# Varying a nanobody against HapK

The target was the bacterial REDY-like protein HapK: MAKYLVLAMTNPLPGRDSEFNEWYDRVAIPAYASLPHVRPLGRYRSVPHDGYEFEMKDIGFEYLSVYEIETDDLEAAFSEIRVALAKATEEGRYHFSQTIDKGRFFEPVFVQI

The starting nanobody, numbered sequentially rather than by an antibody scheme, was: EVQLVESGGGLVQTGDSLRLSCAASGSTSDYLMSAWFRQAPGKQRELVARVWRDGDTDYADFAKVRFTISRDTAKQTVYLQMSSLRPEDTAVYYCAVVDRGELYWGQGTQVTVSS

Computed backbone of the complex, before any changes:
């Protein structure tokens, strides 16, 4: 089993922060929590800082959701996540596609070394 | 840091009732979600019931009629009232809460239902 850290970097559509955060809180996080191999590690909002002597790139994302996946088949784990999110979205009253800026969504994945 | 302690498990007979309690301690807040999960031998962990911050509840199909989840926010405690227990309800029952997108688990309490 390998351990992976997933960083979901997101922006809501303009004016849709409240609905976007409701979707994360009411749909995404509980769907992740329902999967035995997935552990939500927290949600965060970006804050500015200027603490270095060199120019840093602005990553351009307002919100971060961190979760951990422990698996021996990462593609199968993501398939399970997609299924759980789809099911939760059908059962819920909030929809990801109506609240998120898909052009500014980035989800790097790191394996524990 | 949130710590969760479940209690109220034990050995009971088919048809009995049992109330599980989950006390939260540490850095406590108004949790987004409080929930009970269970894991039977050789099976994956599954949701039993959850209660949201606003009081909404969701139940698994097997729990909708026989189980009730509730919260006492003053005591930072979540309960699972189980009635008409059956042998297939035998499992370790886990409390979980979500706080600011982070999931916390209790250590679990054993429920065993004899025929």
């Amino acid at each position: 089993m390998a351990k992976y850290l997933v960083l979901a970097m997101t922006n809501p559509l303009p004016g849709r922060d409240s609905e976007f955060n409701e979707w994360y809180d009411r749909v995404a996080i509980p769907a992740y929590a329902s999967l035995p191999h997935v552990r939500p590690l927290g949600r965060y909002r970006s804050v500015p800082h200027d603490g270095y002597e060199f120019e840093m790139k602005d990553i351009g994302f307002e919100y971060l959701s961190v979760y951990e996946i422990e698996t021996d088949d990462l593609e199968a784990a993501f398939s399970e996540i997609r299924v759980a999110l789809a099911k939760a979205t059908e059962e819920g009253r909030y929809h990801f596609s109506q609240t998120i800026d898909k052009g500014r969504f980035f989800e790097p994945v790191f394996v524990q070394i | 840091e949130v710590q969760l302690v479940e209690s109220g498990g034990g050995l009971v007979q088919t048809g009995d009732s049992l109330r599980l309690s989950c006390a939260a301690s540490g850095s406590t807040s108004d949790y987004l979600m409080s929930a009970w999960f269970r894991q039977a031998p050789g099976k994956q962990r599954e949701l039993v019931a959850r209660v949201w911050r606003d009081g909404d509840t969701d139940y698994a199909d097997f729990a909708k009629v026989r189980f009730t989840i509730s919260r006492d926010t003053a005591k930072q405690t979540v309960y699972l009232q189980m009635s008409s227990l059956r042998p297939e309800d035998t499992a370790v029952y886990y409390c979980a809460v979500v706080d600011r997108g982070e999931l916390y688990w209790g250590q679990g309490t054993q429920v065993t239902v004899s025929s």

All structures and binding effects described here were predicted by computation, and none was measured in an experiment.

## CDR2 beside the target's Arg26

The first variant, Asp54Gly, removed a CDR2 side chain that formed a salt bridge with the target's Arg26. The predicted call was that binding went sharply down relative to the parent, meaning the best design so far. No reliable pose emerged. Glycine has no charge and loosens the backbone, and either property could have contributed.

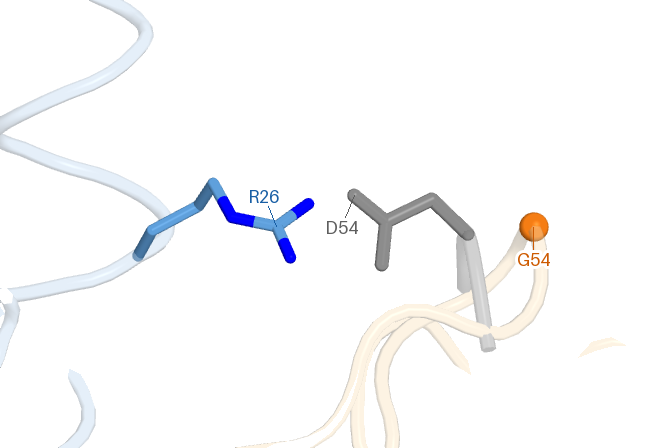
Asp54Gly beside the target's Arg26, with the old side chain in gray, the new residue in orange and the target's residues in blue. These views use one predicted model apiece and draw its polar contacts as dashes; the discussion ignores those that don't recur across predictions.

Asp54Arg reversed the charge of the same partner of Arg26. It seemed to leave predicted affinity far lower, and the binder could not be placed with confidence. Two neighboring arginines may repel, but the simplest inference covering both changes was that the acidic group mattered. Asp54 stayed.

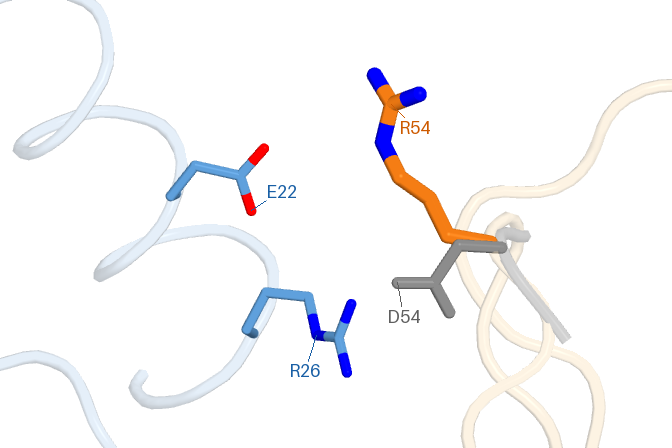
Asp54Arg, overlaid on the parent's pose, near the target's Glu22 and Arg26.

## CDR3 along the target's strand

Gly101Leu added a branched, hydrophobic side chain in CDR3, where the glycine backbone had hydrogen-bonded to the backbone of the target's Gly42. The variant was annotated as strongly affinity-lowering in the prediction. Its binding geometry was uncertain. Closely paired backbones can leave little space for a side chain, so crowding was a likely cause.

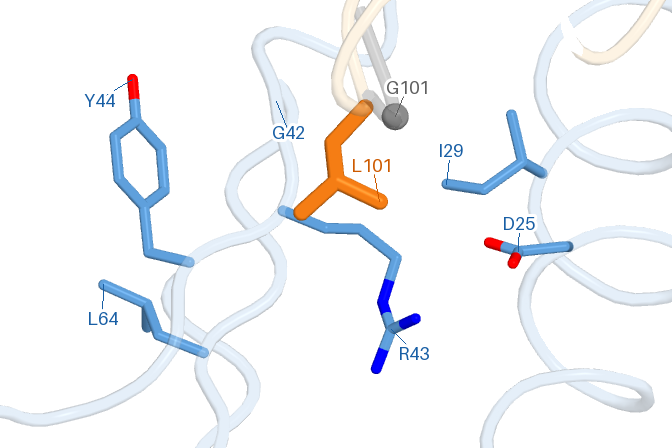
Gly101Leu, overlaid on the parent's pose, among target residues including Ile29, Gly42, Arg43 and Tyr44.

Gly101Asn put a polar side chain at that same backbone link to Gly42. Under this change, the interface was expected to become much weaker. Again there was no dependable pose. Since a polar residue fared as poorly as a greasy one, size or backbone shape probably mattered more than polarity, and the parent kept its glycine.

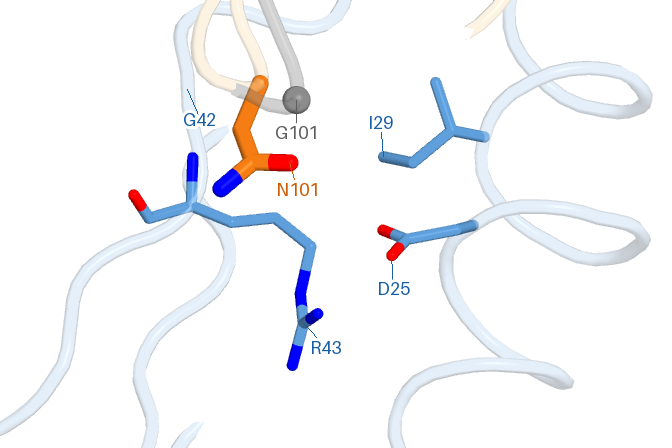
Gly101Asn, superimposed on the parent's pose, with the target's Asp25, Ile29, Gly42 and Arg43.

## Side chains across CDR2 and CDR3

Asp56Glu lengthened by one carbon a CDR2 side chain that formed salt bridges with the target's Arg26 and Arg93. Here the computed call was that binding stayed about flat. Glutamate reached both arginines, which suggested that these flexible partners could accommodate extra length if the charge remained. The change was not carried forward.

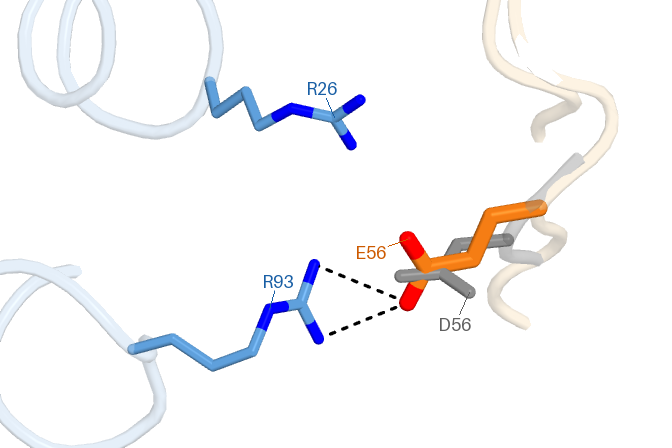
Asp56Glu with the target's Arg26 and Arg93.

Glu102Arg reversed the charge of a CDR3 residue that rested against the target's Leu41. It appeared to leave predicted affinity roughly where it was. The arginine still lay against Leu41 and added a hydrogen bond to its backbone, while the binder's Met33 lost contact with the target's Pro30. The gain and loss may have canceled, or charge may have mattered little here. The parent was retained.

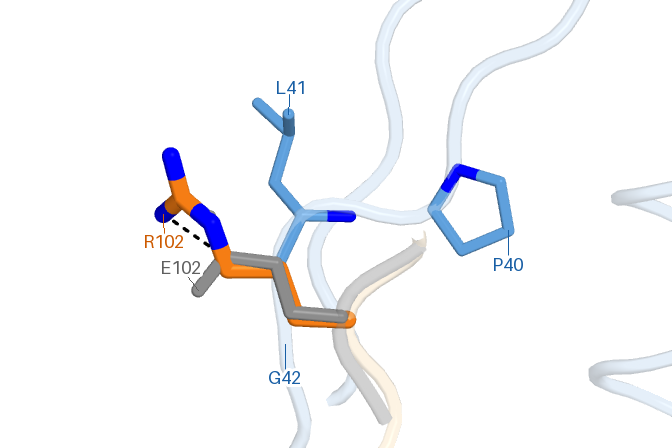
Glu102Arg alongside the target's Pro40, Leu41 and Gly42.

Arg100Asp made the opposite charge swap, at a CDR3 residue joined to the target's Arg43 by a hydrogen bond between backbones. The prediction classed this variant as strongly affinity-lowering. It yielded no trustworthy pose. Aspartate can make the same backbone bond, so that contact alone did not explain the drop.

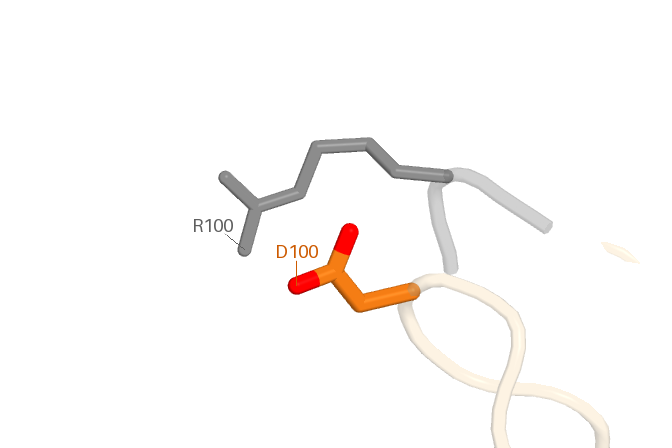
Arg100Asp, with no target residue near enough to be drawn.

Arg100Gly removed the side chain altogether, leaving only the backbone that had paired with Arg43. With this change, the modelled interface became weaker, though less severely than with aspartate. The placement was again uncertain. Arginine may have supported the loop's shape or the overall charge balance, in which case losing the positive charge could cost less than reversing it. Arg100 stayed.

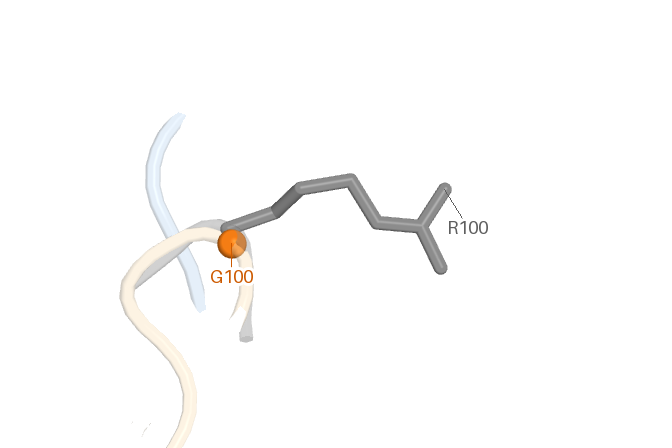
Arg100Gly in the binder's CDR3, with no target residue within drawing distance.

Leu103Asp replaced a CDR3 leucine that nestled against the target's Ala33 and Pro40 and shared a backbone hydrogen bond with Pro40. The call for predicted binding was steeply down. No convincing complex was obtained. Aspartate is costly to strip of water, and these nonpolar neighbors probably offered nothing in return.

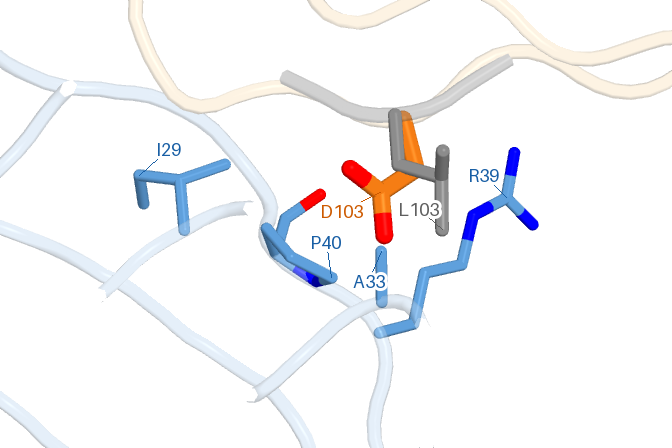
Leu103Asp, overlaid on the parent's pose, near the target's Ile29, Ala33, Arg39 and Pro40.

Back in CDR2, Asp56Trp put a large aromatic group in place of the acid that paired with the target's Arg26 and Arg93. This seemed to leave computed affinity far lower, with the pose unresolved. Tryptophan can stack against arginine, but the comparison with glutamate suggested that this site favored negative charge, modest bulk or both. The starting design remained the parent.

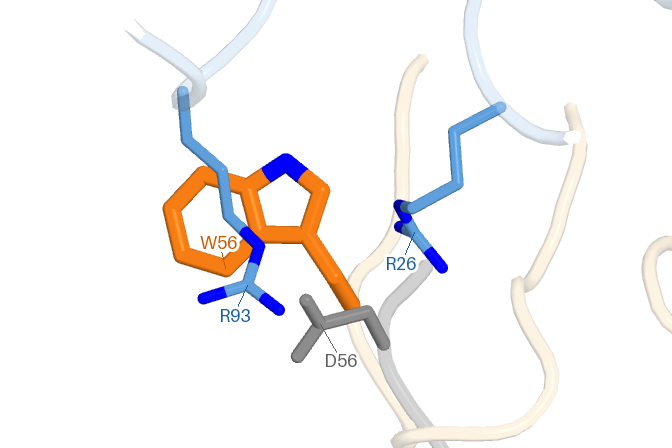
Asp56Trp beside the target's Arg26 and Arg93.

## The helix face and the strand edge

Trp52Phe reduced the size of a CDR2 aromatic residue that lay against Arg26 and Pro30 on the target's helix. The variant was annotated as affinity-enhancing in the prediction and became the new parent. Phenylalanine kept both contacts, and the binder's framework joined in, with Phe37 meeting the target's Ala33 and Ser34, and Gln44 meeting the target's Pro36. The smaller ring may have let the nanobody settle closer.

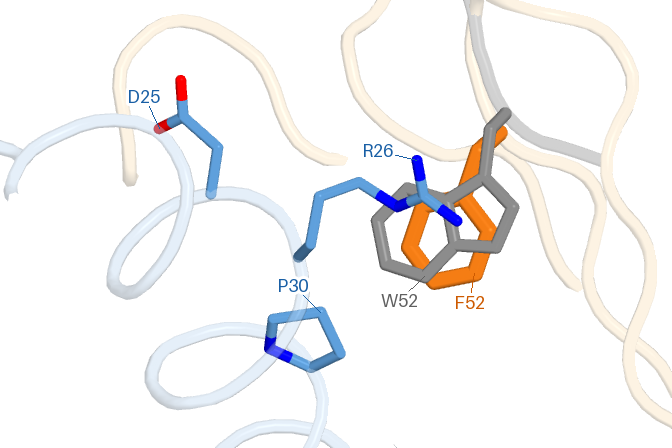
Trp52Phe with the target's Asp25, Arg26 and Pro30.

On this new parent, Gly101Trp placed the largest side chain at the CDR3 position whose backbone bonded to the target's Gly42. Under this change, the interface was predicted to become much weaker. The binder adopted a different pose, with Trp101 against the target's Phe96, Lys102 and Phe105. The ring probably could not fit at the original site, a reminder that new contacts can signal displacement.

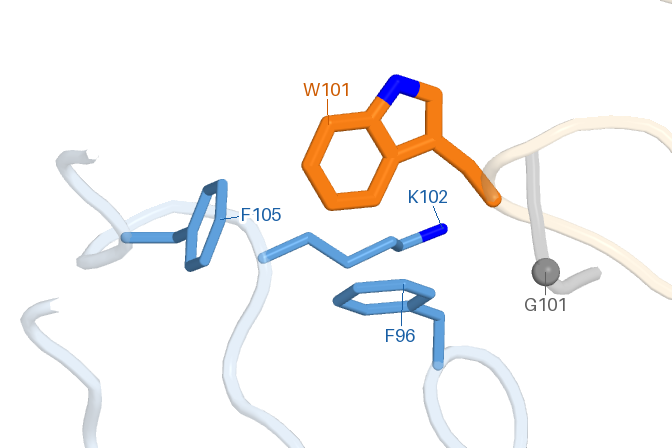
Gly101Trp, with the parent overlaid on the variant's pose, near the target's Phe96, Lys102 and Phe105.

Gly101Tyr put a somewhat smaller ring, bearing a hydroxyl, opposite the target's Gly42. The modelled call was that binding fell a long way. No pose was firm enough to interpret, but the result fitted the idea of too little room between the chains.

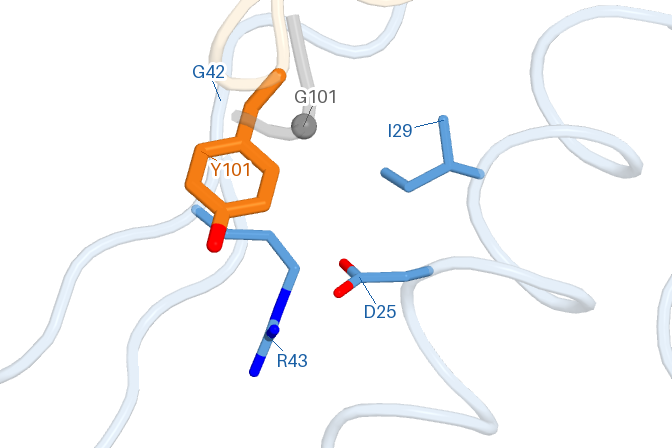
Gly101Tyr among the target's Asp25, Ile29, Gly42 and Arg43.

Gly101Thr brought a compact, polar residue to the same backbone pairing. It appeared to leave predicted affinity far lower, and the binder's position was uncertain. Threonine branches immediately beside the backbone, so even its modest bulk may have obstructed a close approach. Gly101 was kept.

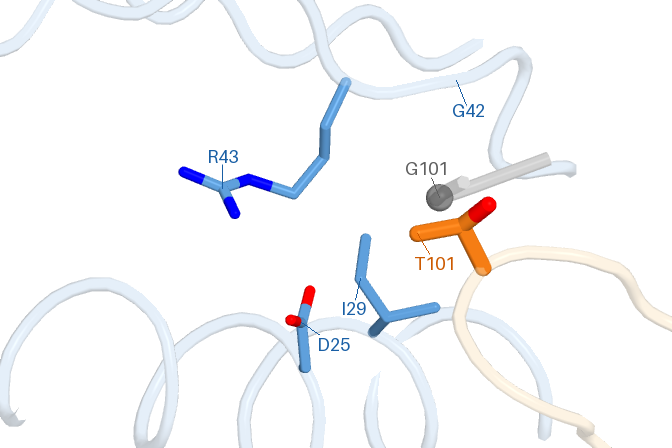
Gly101Thr near the target's Asp25, Ile29, Gly42 and Arg43.

Phe52Gly removed the CDR2 ring that covered the target's Arg26 and Pro30. The prediction marked this variant as strongly affinity-lowering. It had no well-defined pose. Taken with Trp52Phe, this suggested a preferred size: phenylalanine supplied enough surface to cover the helix, whereas glycine supplied almost none.

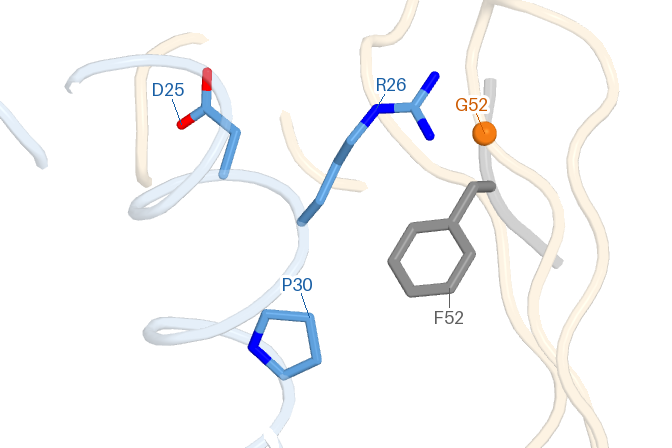
Phe52Gly facing the target's Asp25, Arg26 and Pro30.

Arg100Phe put an uncharged ring on the CDR3 residue that paired with the backbone of the target's Arg43. With this change, the interface was expected to become far weaker. The backbone hydrogen bond survived, so the contacts did not account for the loss. All the replacements at this position removed a positive charge, which made an indirect electrostatic role plausible but unproven.

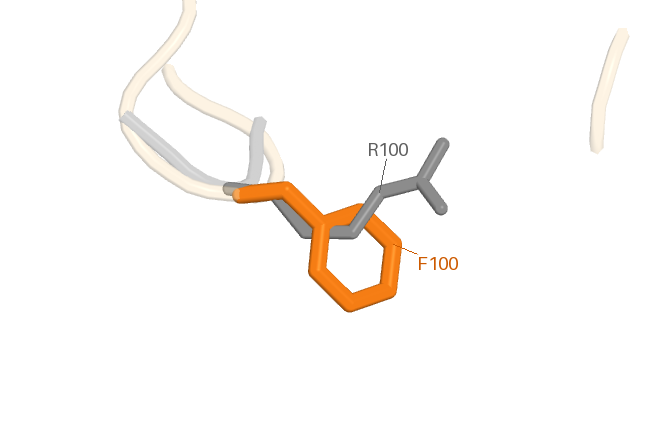
Arg100Phe, with no target residue close enough to appear.

Gly101Ser added just a small hydroxyl-bearing side chain where the binder's backbone met the target's Gly42. The call was that predicted binding went down, though less than with the larger replacements. Serine kept the bond to Gly42 and touched the target's Ile29, Gly42 and Arg43, but the binder's Arg100 lost its backbone bond to Arg43. Even this small addition seemed to pry the neighboring backbones apart, and it was not adopted.

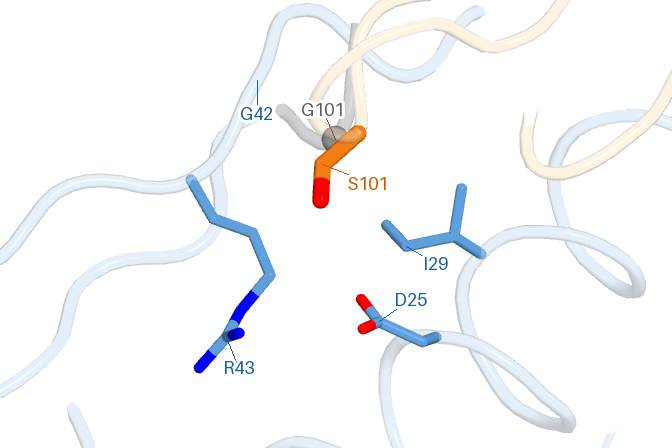
Gly101Ser with the target's Asp25, Ile29, Gly42 and Arg43.

## CDR1 against the helix

Met33Tyr exchanged a flexible CDR1 side chain, which touched the target's Pro30, for a rigid aromatic one. It seemed to leave modelled affinity lower. Tyrosine still touched Pro30, and the binder's Arg53 gained a salt bridge to the target's Asp25, so the contacts offered no clear explanation. Methionine, which may have molded to the surface more easily, stayed in the parent.

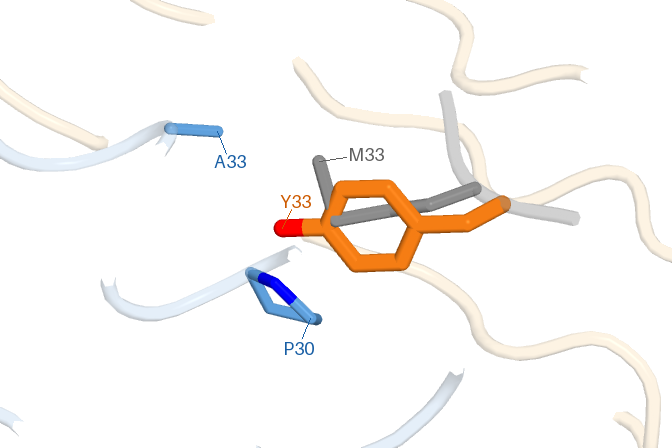
Met33Tyr beside the target's Pro30 and Ala33.

Leu32Thr put a smaller, polar residue in place of a CDR1 leucine that leaned on the target's Asp25. The variant was annotated as strongly affinity-enhancing in the prediction, and the change was kept. Threonine touched the same aspartate, with no new hydrogen bond identified between them. A short polar side chain may have suited this charged neighbor better, although the contact alone did not explain so large a gain.

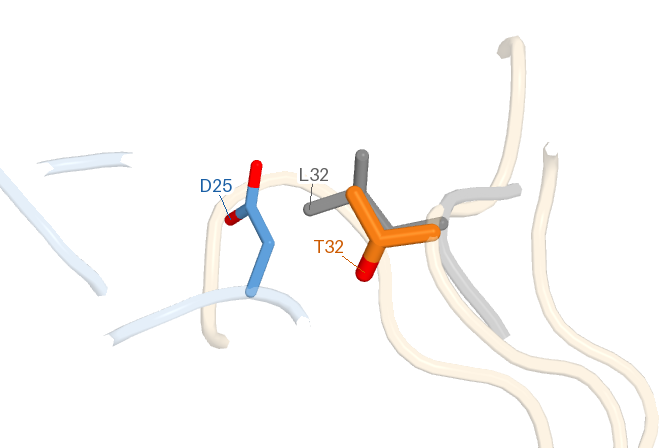
Leu32Thr next to the target's Asp25.

## The interface as a whole

The best design combined Leu32Thr and Trp52Phe. It had a confidently modelled interface and was predicted to bind far better than the starting nanobody.

Its sequence was: EVQLVESGGGLVQTGDSLRLSCAASGSTSDYTMSAWFRQAPGKQRELVARVFRDGDTDYADFAKVRFTISRDTAKQTVYLQMSSLRPEDTAVYYCAVVDRGELYWGQGTQVTVSS

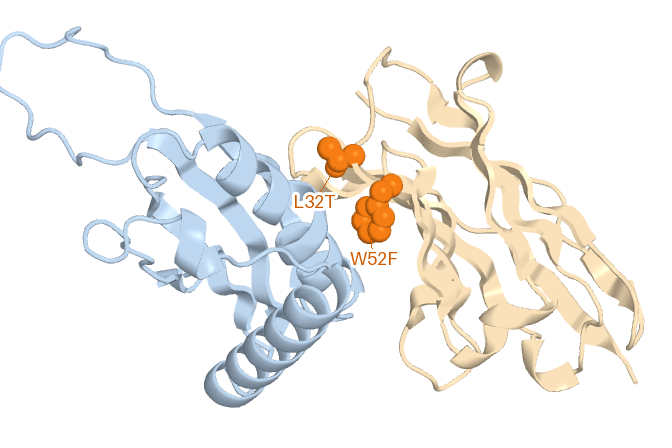
The final complex, with HapK in pale blue, the nanobody in pale orange and the side chains from Leu32Thr and Trp52Phe as orange spheres.

In this complex, CDR3 ran along the target's strand from Pro40 to Arg43, while CDR1 and CDR2 covered the adjacent helix. The binder's Asp54 and Asp56 both paired with the target's Arg26, although the bridge from Asp56 to the target's Arg93 was no longer seen.

Several binder positions at the interface were never varied, so their importance remained unknown. Val98 touched the target's Ile29, and Arg50 hydrogen-bonded to the backbone of the target's Pro30. Phe37 and Gln44 kept their framework contacts, with Gln44 also hydrogen-bonding to the target's His37. The binder's Asp58 sat near the target's Glu91, a possible source of repulsion.

Along the target's strand, the predictions favored close backbone pairing, with glycine at binder position 101, arginine at 100 and a nonpolar leucine at 103. Position 102 accepted either glutamate or arginine. Against the helix, they favored aspartate at binder position 54 and either acidic residue at 56 to meet Arg26, a medium-sized phenylalanine ring at 52, a flexible methionine at 33 and a small, polar threonine at 32. They argued against adding even a small side chain at 101, replacing Arg100, putting an acid at 103, losing the negative charge at 54 or 56, removing the ring at 52 or placing tyrosine at 33.